# Nanobody design against a CYTH domain-containing protein

The starting design was a 118-residue nanobody (VHH), modelled with its three CDRs and part of its framework against a CYTH domain-containing protein from unclassified Acidobacteriota.

Target sequence, possibly one domain of the protein: MTTSLRAVISAEICAKLKALGYARSNRIRLYGEEYEVVSDPFGKDDGVAVEVTTAKERTPRTLKLPKMILRMVSQSRKAA

Starting binder: EVQLVESGGGLVQPGGSLRLSCAASDYTFRIDVMGWYRQAPGKGREFVAAITYLGSINYADSVKGRFTISRDNSKNTVYLQMNSLRAEDTAVYYCAALIYDGSYKTYWGQGTQVTVSS

Computed backbone of the complex, before any changes:
């Protein structure tokens, strides 16, 4: 496979990532920098990403979210 | 090296309240995400709540509406206000911090015991 595709993530995970601020027009802080988010969250490789811009670079680029953030939105208690 | 110090645990009756605090010892790193996990005896570690540097919040469904997370960025401190406590909230509560210093590392506190019993 020579083409990287954006995978669809579940609506529940997407909503929880948006609650943490990974949603269009929000500002976020990751990797020691601040970004503006310009896409909804999407799957990339084995993780989750958003497209972002910075004050220095207005061309959108993919920003992969740290794995711990995905764990924070995908972990749930086992049903009793 | 960042160290996390939790406080505020204790013994409380059902329906009671507790407020947990967790302060980071090193202010030279900005903490992107702070949060709380808990572990009851014989169970795995369970996510409770997280708050980002810019104030965005996620809660586990089991605590939503009863627990409130907040943070003070000037003190690198996160708080967990726990109301309407139930026996099933009994656990060791761990503070966690996600820090970037060339790579991401997760730091954990030593934990504080919360016991809810009648």
């Amino acid at each position: 496979m020579t083409t990287s595709l954006r995978a669809v993530i579940s609506a529940e995970i997407c909503a929880k990532l948006k609650a943490l601020g990974y949603a269009r027009s929000n500002r976020i802080r990751l990797y020691g920098e601040e970004y503006e988010v310009v896409s909804d969250p999407f799957g990339k490789d084995d993780g989750v990403a958003v497209e972002v811009t910075t004050a220095k670079e207005r061309t959108p680029r993919t920003l992969k979210l740290p794995k711990m953030i995905l764990r924070m939105v995908s972990q749930s208690r086992k049903a009793a | 090296e960042v160290q996390l110090v939790e406080s505020g645990g204790g013994l409380v009756q059902p329906g009671g309240s507790l407020r947990l605090s967790c302060a980071a010892s090193d202010y030279t790193f900005r903490i992107d995400v702070m949060g709380w996990y808990r572990q009851a005896p014989g169970k795995g570690r369970e996510f409770v709540a997280a708050i980002t540097y810019l104030g965005s919040i996620n809660y586990a469904d089991s605590v939503k509406g009863r627990f409130t997370i907040s943070r003070d960025n000037s003190k690198n401190t996160v708080y967990l206000q726990m109301n309407s406590l139930r026996a099933e909230d009994t656990a060791v509560y761990y503070c966690a911090a996600l820090i970037y210093d060339g790579s991401y590392k997760t730091y954990w506190g030593q934990g504080t015991q919360v016991t809810v019993s009648s």

Numbering runs sequentially along each chain, without an antibody scheme. Binder Phe47, Ala50 and Leu98 covered a hydrophobic helical patch formed by target Met68, Ile69 and Met72. CDR2 spanned target Leu20 and the strand from Arg27 to Arg29, CDR1 formed a salt bridge with that Arg29, and CDR3 reached the target's loop residues Tyr31 and Pro66.

All structures and binding effects described here were computed, not measured. Each trial mutated the current lead, the best design up to that point.

## Trial 1: Ser56Thr and Tyr100Phe

The Ser56Thr/Tyr100Phe variant's affinity was estimated to be far lower than the starting design's. Ser56 in CDR2 had rested on target Leu20, and Tyr100 in CDR3 on target Tyr31. The variant could not be placed reliably, so contacts did not explain the loss.

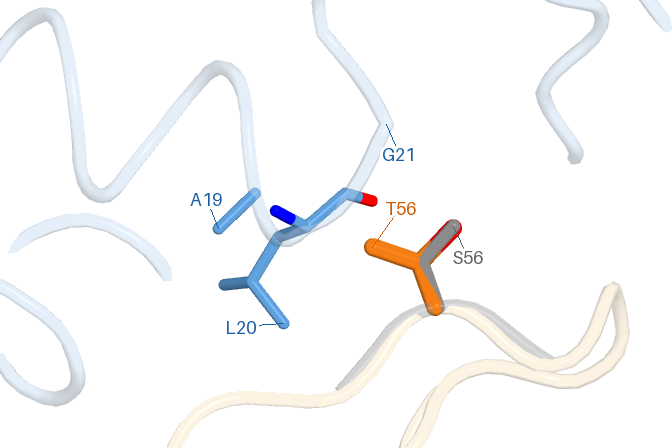
Ser56Thr laid onto the earlier pose, with the old side chain gray, the new one orange, and target Ala19, Leu20 and Gly21 blue. Dashes in these pictures mark polar contacts in a single prediction; some don't hold up in repeat predictions, and the text doesn't count them.

## Trial 2: Tyr53Trp and Leu54Phe

The Tyr53Trp/Leu54Phe variant's predicted binding was judged better, and it became the current lead. In CDR2, Trp53 kept the contact with target Arg29, while Phe54 added target Arg29 and Glu34 to leucine's Arg27 and Ile28. Broader aromatic faces may have suited the strand's long arginine side chains, though neither mutation was tested alone.

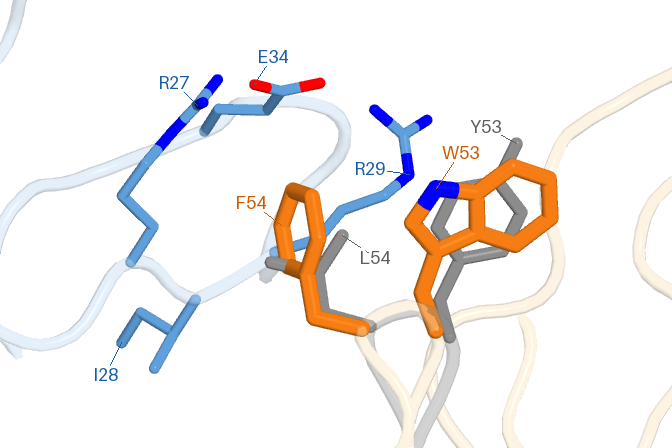
Leu54Phe and Tyr53Trp beside target Arg27, Ile28, Arg29 and Glu34.

## Trial 3: Tyr104Asn and Thr106Ile

For this binder, Tyr104Asn with Thr106Ile was predicted to hinder binding severely. In CDR3, Tyr104 had lain against target Tyr31 and Pro66 and hydrogen-bonded to the Tyr31 backbone, while Thr106 touched target Met68. Losing the ring was a plausible cause, but no dependable pose emerged.

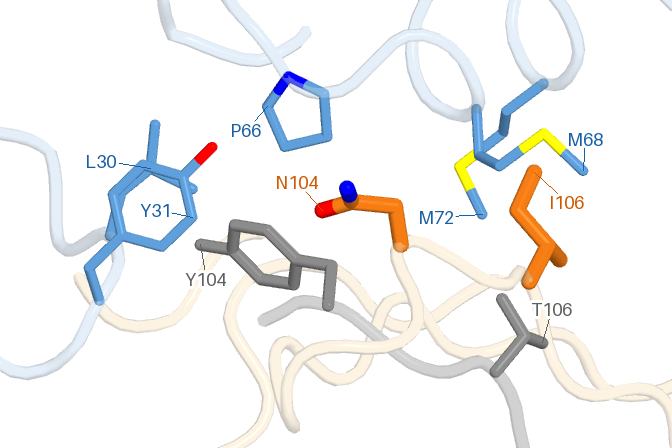
Tyr104Asn and Thr106Ile near target Tyr31, Pro66 and Met68.

## Trial 4: Ala50Pro and Tyr104Lys

In modelled binding, Ala50Pro with Tyr104Lys was a step backward. Pro50 in CDR2 kept target Met72 and added Leu20. Lys104 still touched target Tyr31 but lost the hydrogen bond and the Pro66 contact, suggesting that a flexible, charged chain replaced the ring poorly.

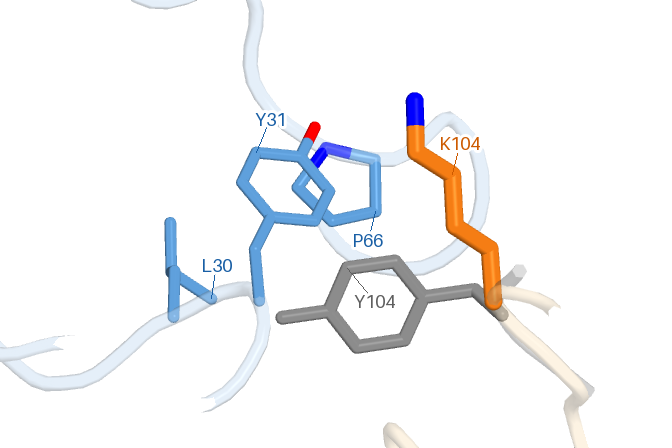
Tyr104Lys with target Leu30, Tyr31 and Pro66.

## Trial 5: Asp32Tyr

With Asp32Tyr, the binder's predicted hold loosened sharply. Asp32 in CDR1 had formed the salt bridge with target Arg29, and the variant had no trustworthy pose. A bulky neutral ring probably could not stand in for the small acid.

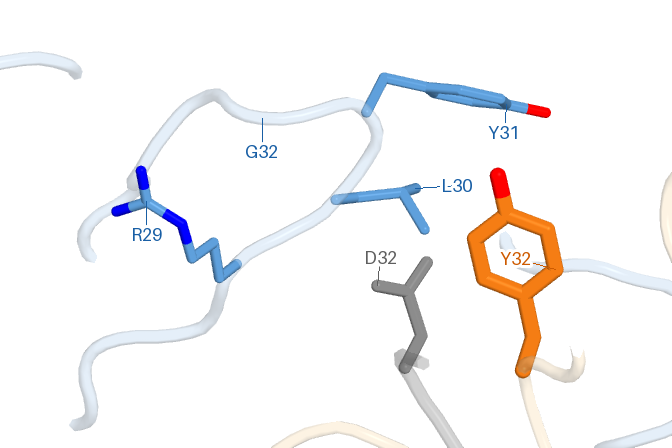
Asp32Tyr beside target Arg29 through Gly32.

## Trial 6: Phe54Leu and Asn58Lys

The Phe54Leu/Asn58Lys variant's affinity was estimated to be far below the current lead's. It removed the ring from the target strand and put a charge where CDR2's Asn58 had met hydrophobic target Leu20. Either could have hurt, and the pose was too uncertain to interpret.

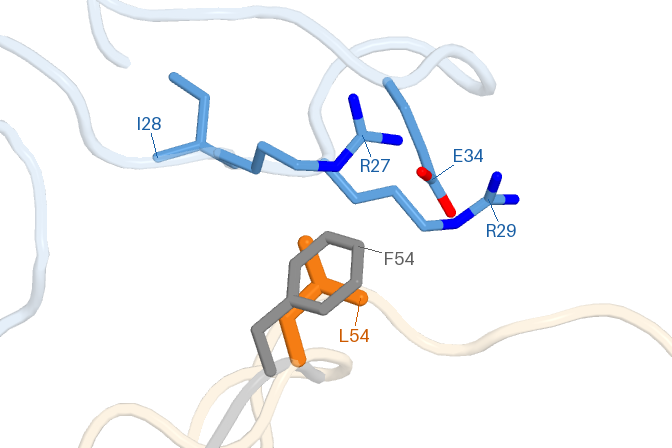
Phe54Leu with target Arg27, Ile28, Arg29 and Glu34.

## Trial 7: Ser56Gly and Thr106Val

Compared with the current lead, the Ser56Gly/Thr106Val variant was predicted to bind better, and both mutations were carried forward. Gly56 only grazed target Ala19 to Gly21, where serine had pressed on Leu20, and Val106 kept threonine's contact with target Met68. Glycine may have eased the CDR2 turn, or nonpolar valine may have better suited the methionine.

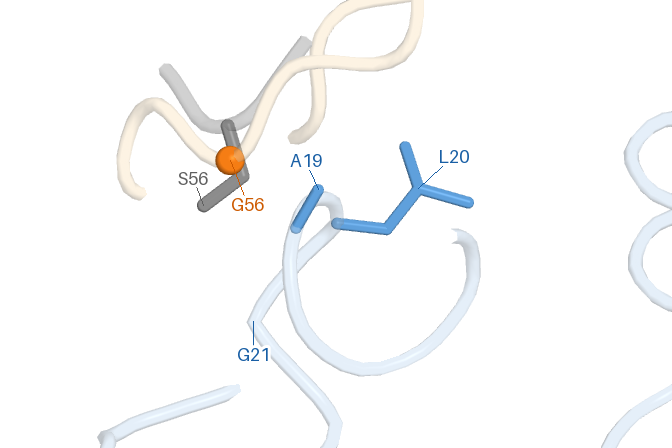
Ser56Gly near target Ala19, Leu20 and Gly21.

## Trial 8: Phe54Leu and Gly56Ser

Together, Phe54Leu and Gly56Ser greatly hindered computed binding. Leu54 lost target Arg29 and Glu34, and Ser56 made only glancing contact. The binder shifted, and its Ile57 lost a backbone hydrogen bond to target Ala19, suggesting that the pair disturbed how CDR2 sat.

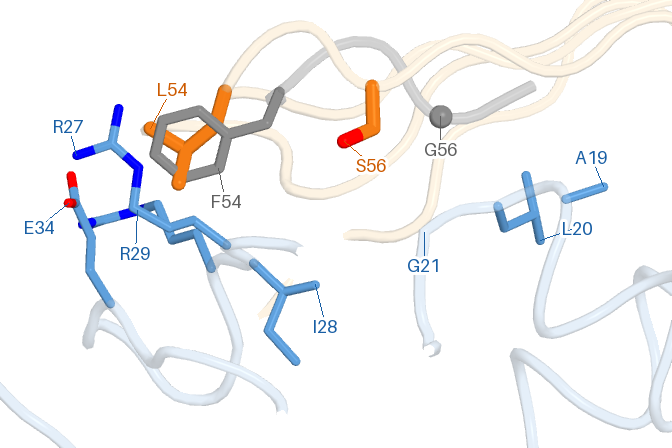
Phe54Leu and Gly56Ser with target Ala19 to Gly21, Arg27 to Arg29, and Glu34.

## Trial 9: Thr52Ser and Leu98Met

In predicted binding, Thr52Ser with Leu98Met was a setback. Ser52 in CDR2 stayed on target Leu20 and gained a hydrogen bond to its backbone, while Met98 in CDR3 added target Met72 to Met68 and Ile69. Losses elsewhere may have outweighed this: binder Ala50, Phe54 and Asn58 parted from target Met72, Arg29 and Leu20, respectively.

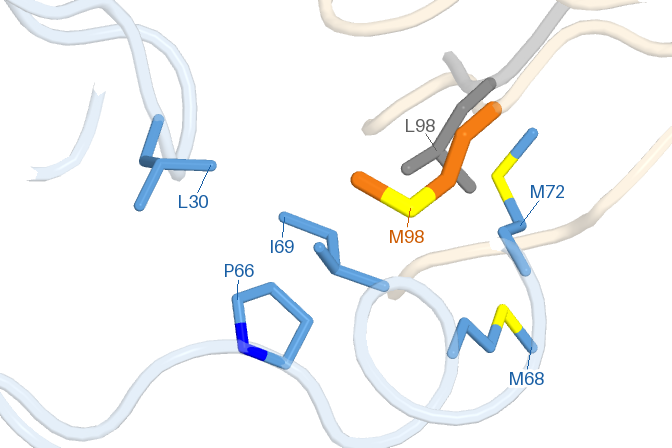
Leu98Met near target Met68, Ile69 and Met72.

## Trial 10: Tyr100His and Lys105Leu

With Tyr100His and Lys105Leu, the modelled hold on the target became much looser. In CDR3, His100 still lay against target Tyr31, and Leu105 gave up only lysine's faint contact with target Met68. These small changes did not explain the drop.

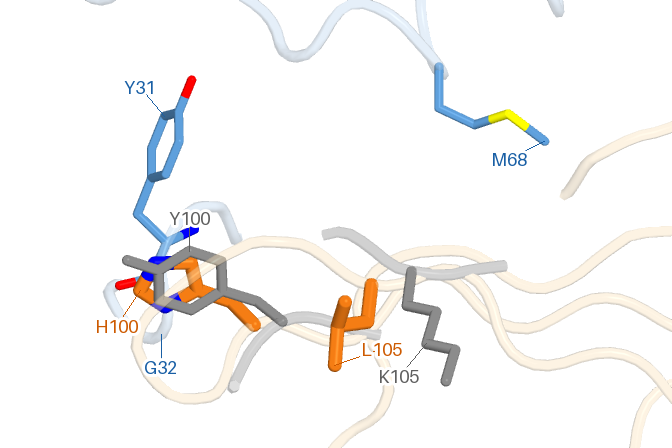
Tyr100His and Lys105Leu with target Tyr31, Gly32 and Met68.

## Trial 11: Leu98Phe

The Leu98Phe variant's affinity was estimated to be higher, making it the current lead. Phe98 kept target Met68 and Ile69 and also reached Met72, while the backbone of binder Tyr59 gained a hydrogen bond to target Lys16. Methionine had reached the same three residues in a variant that fared worse, so the ring's shape and rigidity may have mattered beyond its reach.

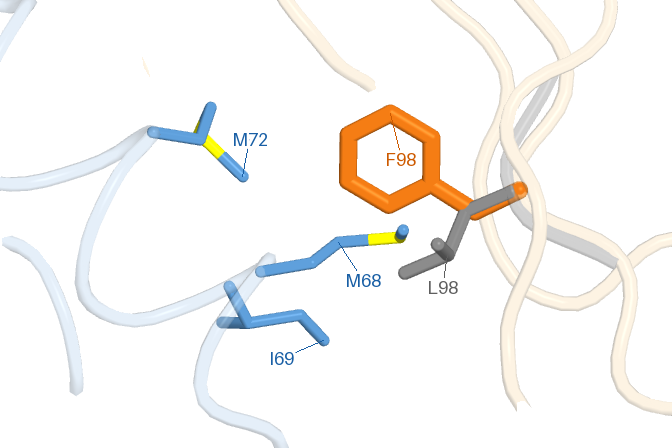
Leu98Phe against target Met68, Ile69 and Met72.

## Trial 12: Phe54Trp and Phe98Tyr

The Phe54Trp/Phe98Tyr variant's computed binding was judged far worse than the current lead's. Trp54 traded target Arg27 and Glu34 for Tyr22 and a hydrogen bond to the Leu20 backbone. Tyr98 lost target Ile69. The indole may have been too large, or the hydroxyl too polar for the helical patch.

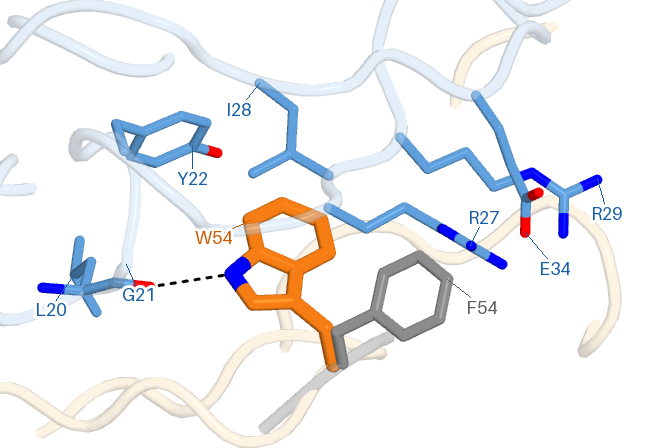
Phe54Trp among target Leu20 to Tyr22, Arg27 to Arg29, and Glu34.

## Trial 13: Phe98Tyr and Tyr104Asp

Phe98Tyr with Tyr104Asp was expected to hinder binding greatly. Of their target partners, Tyr98 kept only Met68 and Asp104 only Pro66. Binder Asp61 also lost a salt bridge to target Lys16. Both mutations added polarity against largely nonpolar surfaces, and either could have contributed.

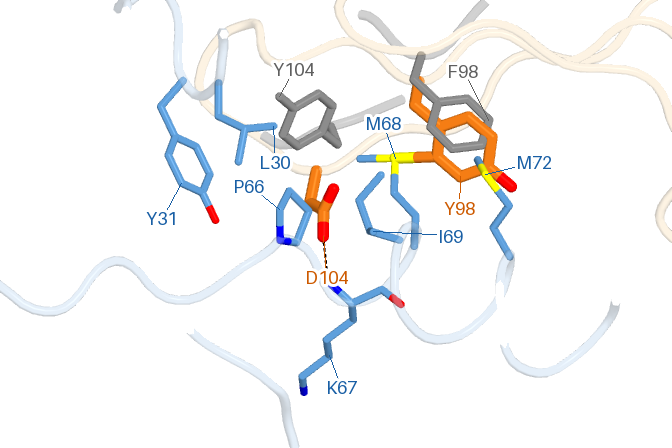
Tyr104Asp and Phe98Tyr near target Tyr31, Pro66, Met68, Ile69 and Met72.

## Trial 14: Tyr100Lys and Lys105Arg

In predicted binding, Tyr100Lys with Lys105Arg was neither a clear gain nor a loss, and the pair was not kept. Lys100 preserved the contact with target Tyr31, perhaps through its aliphatic stem, and Arg105 merely brushed target Met68, as lysine had. Binder Tyr104's hydrogen bond to target Tyr31 was among the contacts lost without evident net cost.

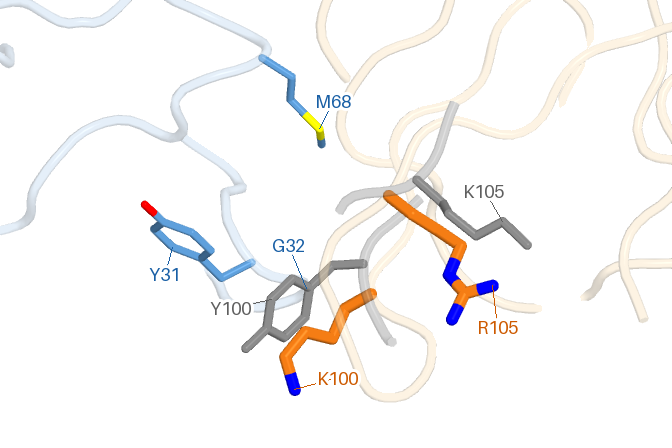
Tyr100Lys and Lys105Arg with target Tyr31, Gly32 and Met68.

## Trial 15: Tyr104Glu

With Tyr104Glu, the binder's computed hold weakened drastically. Glu104 kept target Pro66 and hydrogen-bonded to the Lys67 backbone, but lost Tyr31 and Met68. Binder Phe98 also left target Ile69. This single mutation suggested that a new polar bond could not replace the ring's packing.

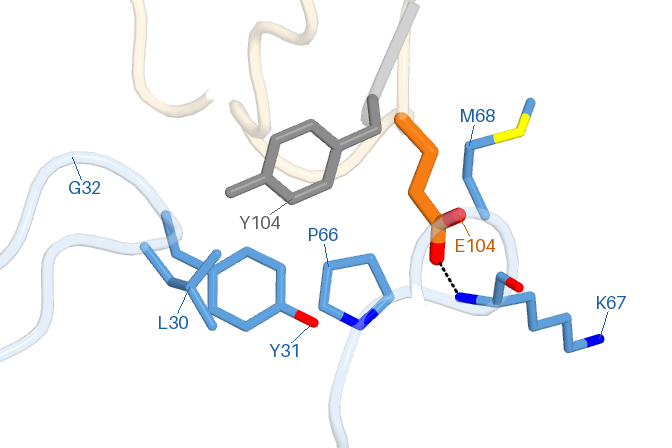
Tyr104Glu near target Tyr31, Pro66, Lys67 and Met68.

## Trial 16: Ile57Lys

The Ile57Lys variant's affinity was estimated to be close to that of the current lead, which stayed in place. This CDR2 position bonded to target Ala19 backbone to backbone both before and after, which probably explained its tolerance of a charge.

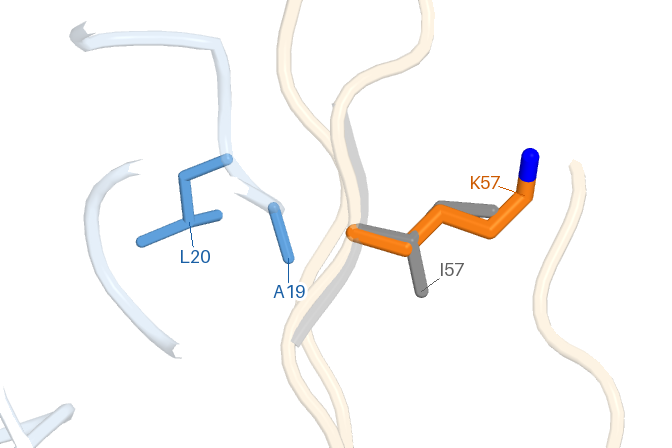
Ile57Lys beside target Ala19 and Leu20.

## Trial 17: Ile57Met

The Ile57Met variant's predicted binding was judged about equivalent, and it was not adopted. The backbone bond to target Ala19 persisted, again suggesting that the side chain mattered little.

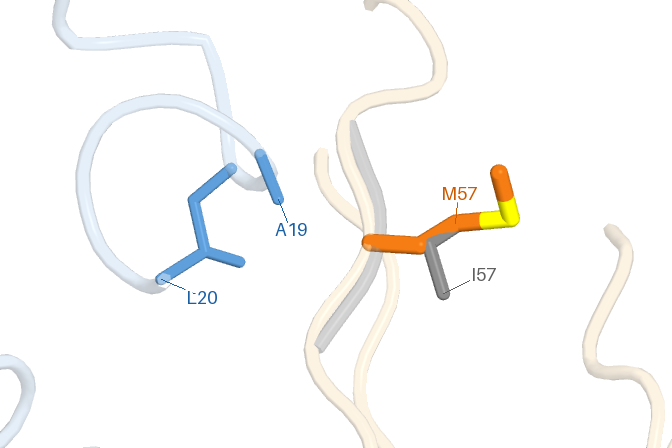
Ile57Met beside target Ala19 and Leu20.

## Trial 18: Gly56Ser and Tyr59Ile

For this binder, Gly56Ser with Tyr59Ile hindered modelled binding. Ser56 settled against target Leu20, but CDR2's backbone lost its hydrogen bonds from position 59 to target Lys16 and from Ile57 to target Ala19. The latter had also vanished when serine returned in trial 8, hinting that glycine helped this stretch lie close.

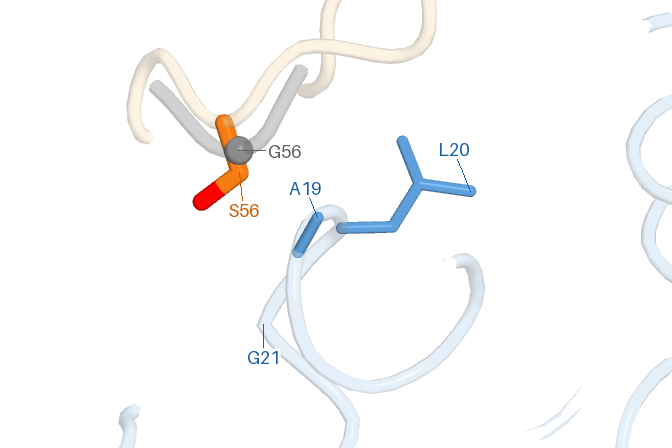
Gly56Ser near target Ala19, Leu20 and Gly21.

## Trial 19: Phe54Leu and Phe98Leu

In computed binding, Phe54Leu with Phe98Leu was a large step backward. Leu54 lost target Arg29 and Glu34, Leu98 lost target Met72, and hydrogen bonds to target Lys16 and Ser76 disappeared elsewhere. The smaller side chains apparently covered too little surface.

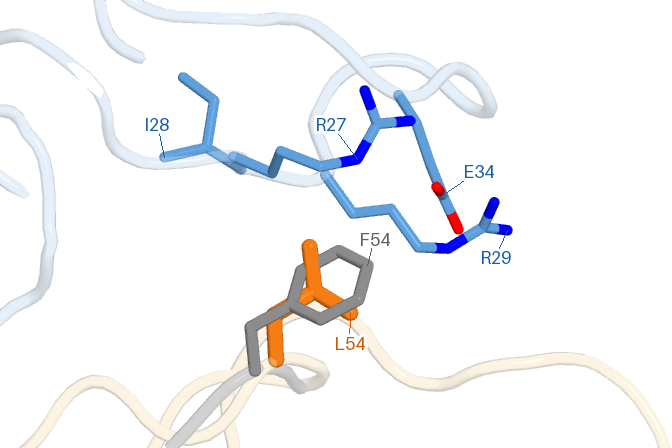
Phe54Leu with target Arg27, Ile28, Arg29 and Glu34.

## Tyr53Trp, Leu54Phe, Ser56Gly, Leu98Phe and Thr106Val together

The best design came from trial 11 and carried these five mutations. It was predicted to bind far better than the start, with a confidently modelled interface.

Final binder: EVQLVESGGGLVQPGGSLRLSCAASDYTFRIDVMGWYRQAPGKGREFVAAITWFGGINYADSVKGRFTISRDNSKNTVYLQMNSLRAEDTAVYYCAAFIYDGSYKVYWGQGTQVTVSS

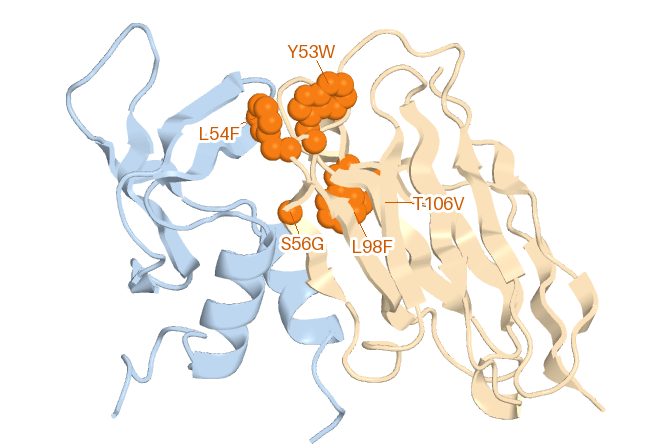
The final complex, with the target pale blue, the binder pale orange and the side chains changed from the start as orange spheres.

The predictions favored aromatic binder side chains at three sites: Phe54, beside Trp53, on the target strand around Arg29; Phe98 on target Met68, Ile69 and Met72; and Tyr104 against target Tyr31 and Pro66. They also favored the small acid Asp32 opposite target Arg29. Single mutations supported the choices at binder positions 32, 98 and 104, whereas Trp53 with Phe54, and flexible Gly56 with nonpolar Val106, improved predicted binding as pairs. Binder position 57 worked through its backbone and accepted both lysine and methionine.

The predictions argued against tyrosine at binder position 32 and an acid at 104. On evidence from paired mutations only, they also disfavored asparagine or lysine at 104, leucine or tryptophan at 54, tyrosine at 98, and serine or threonine at 56.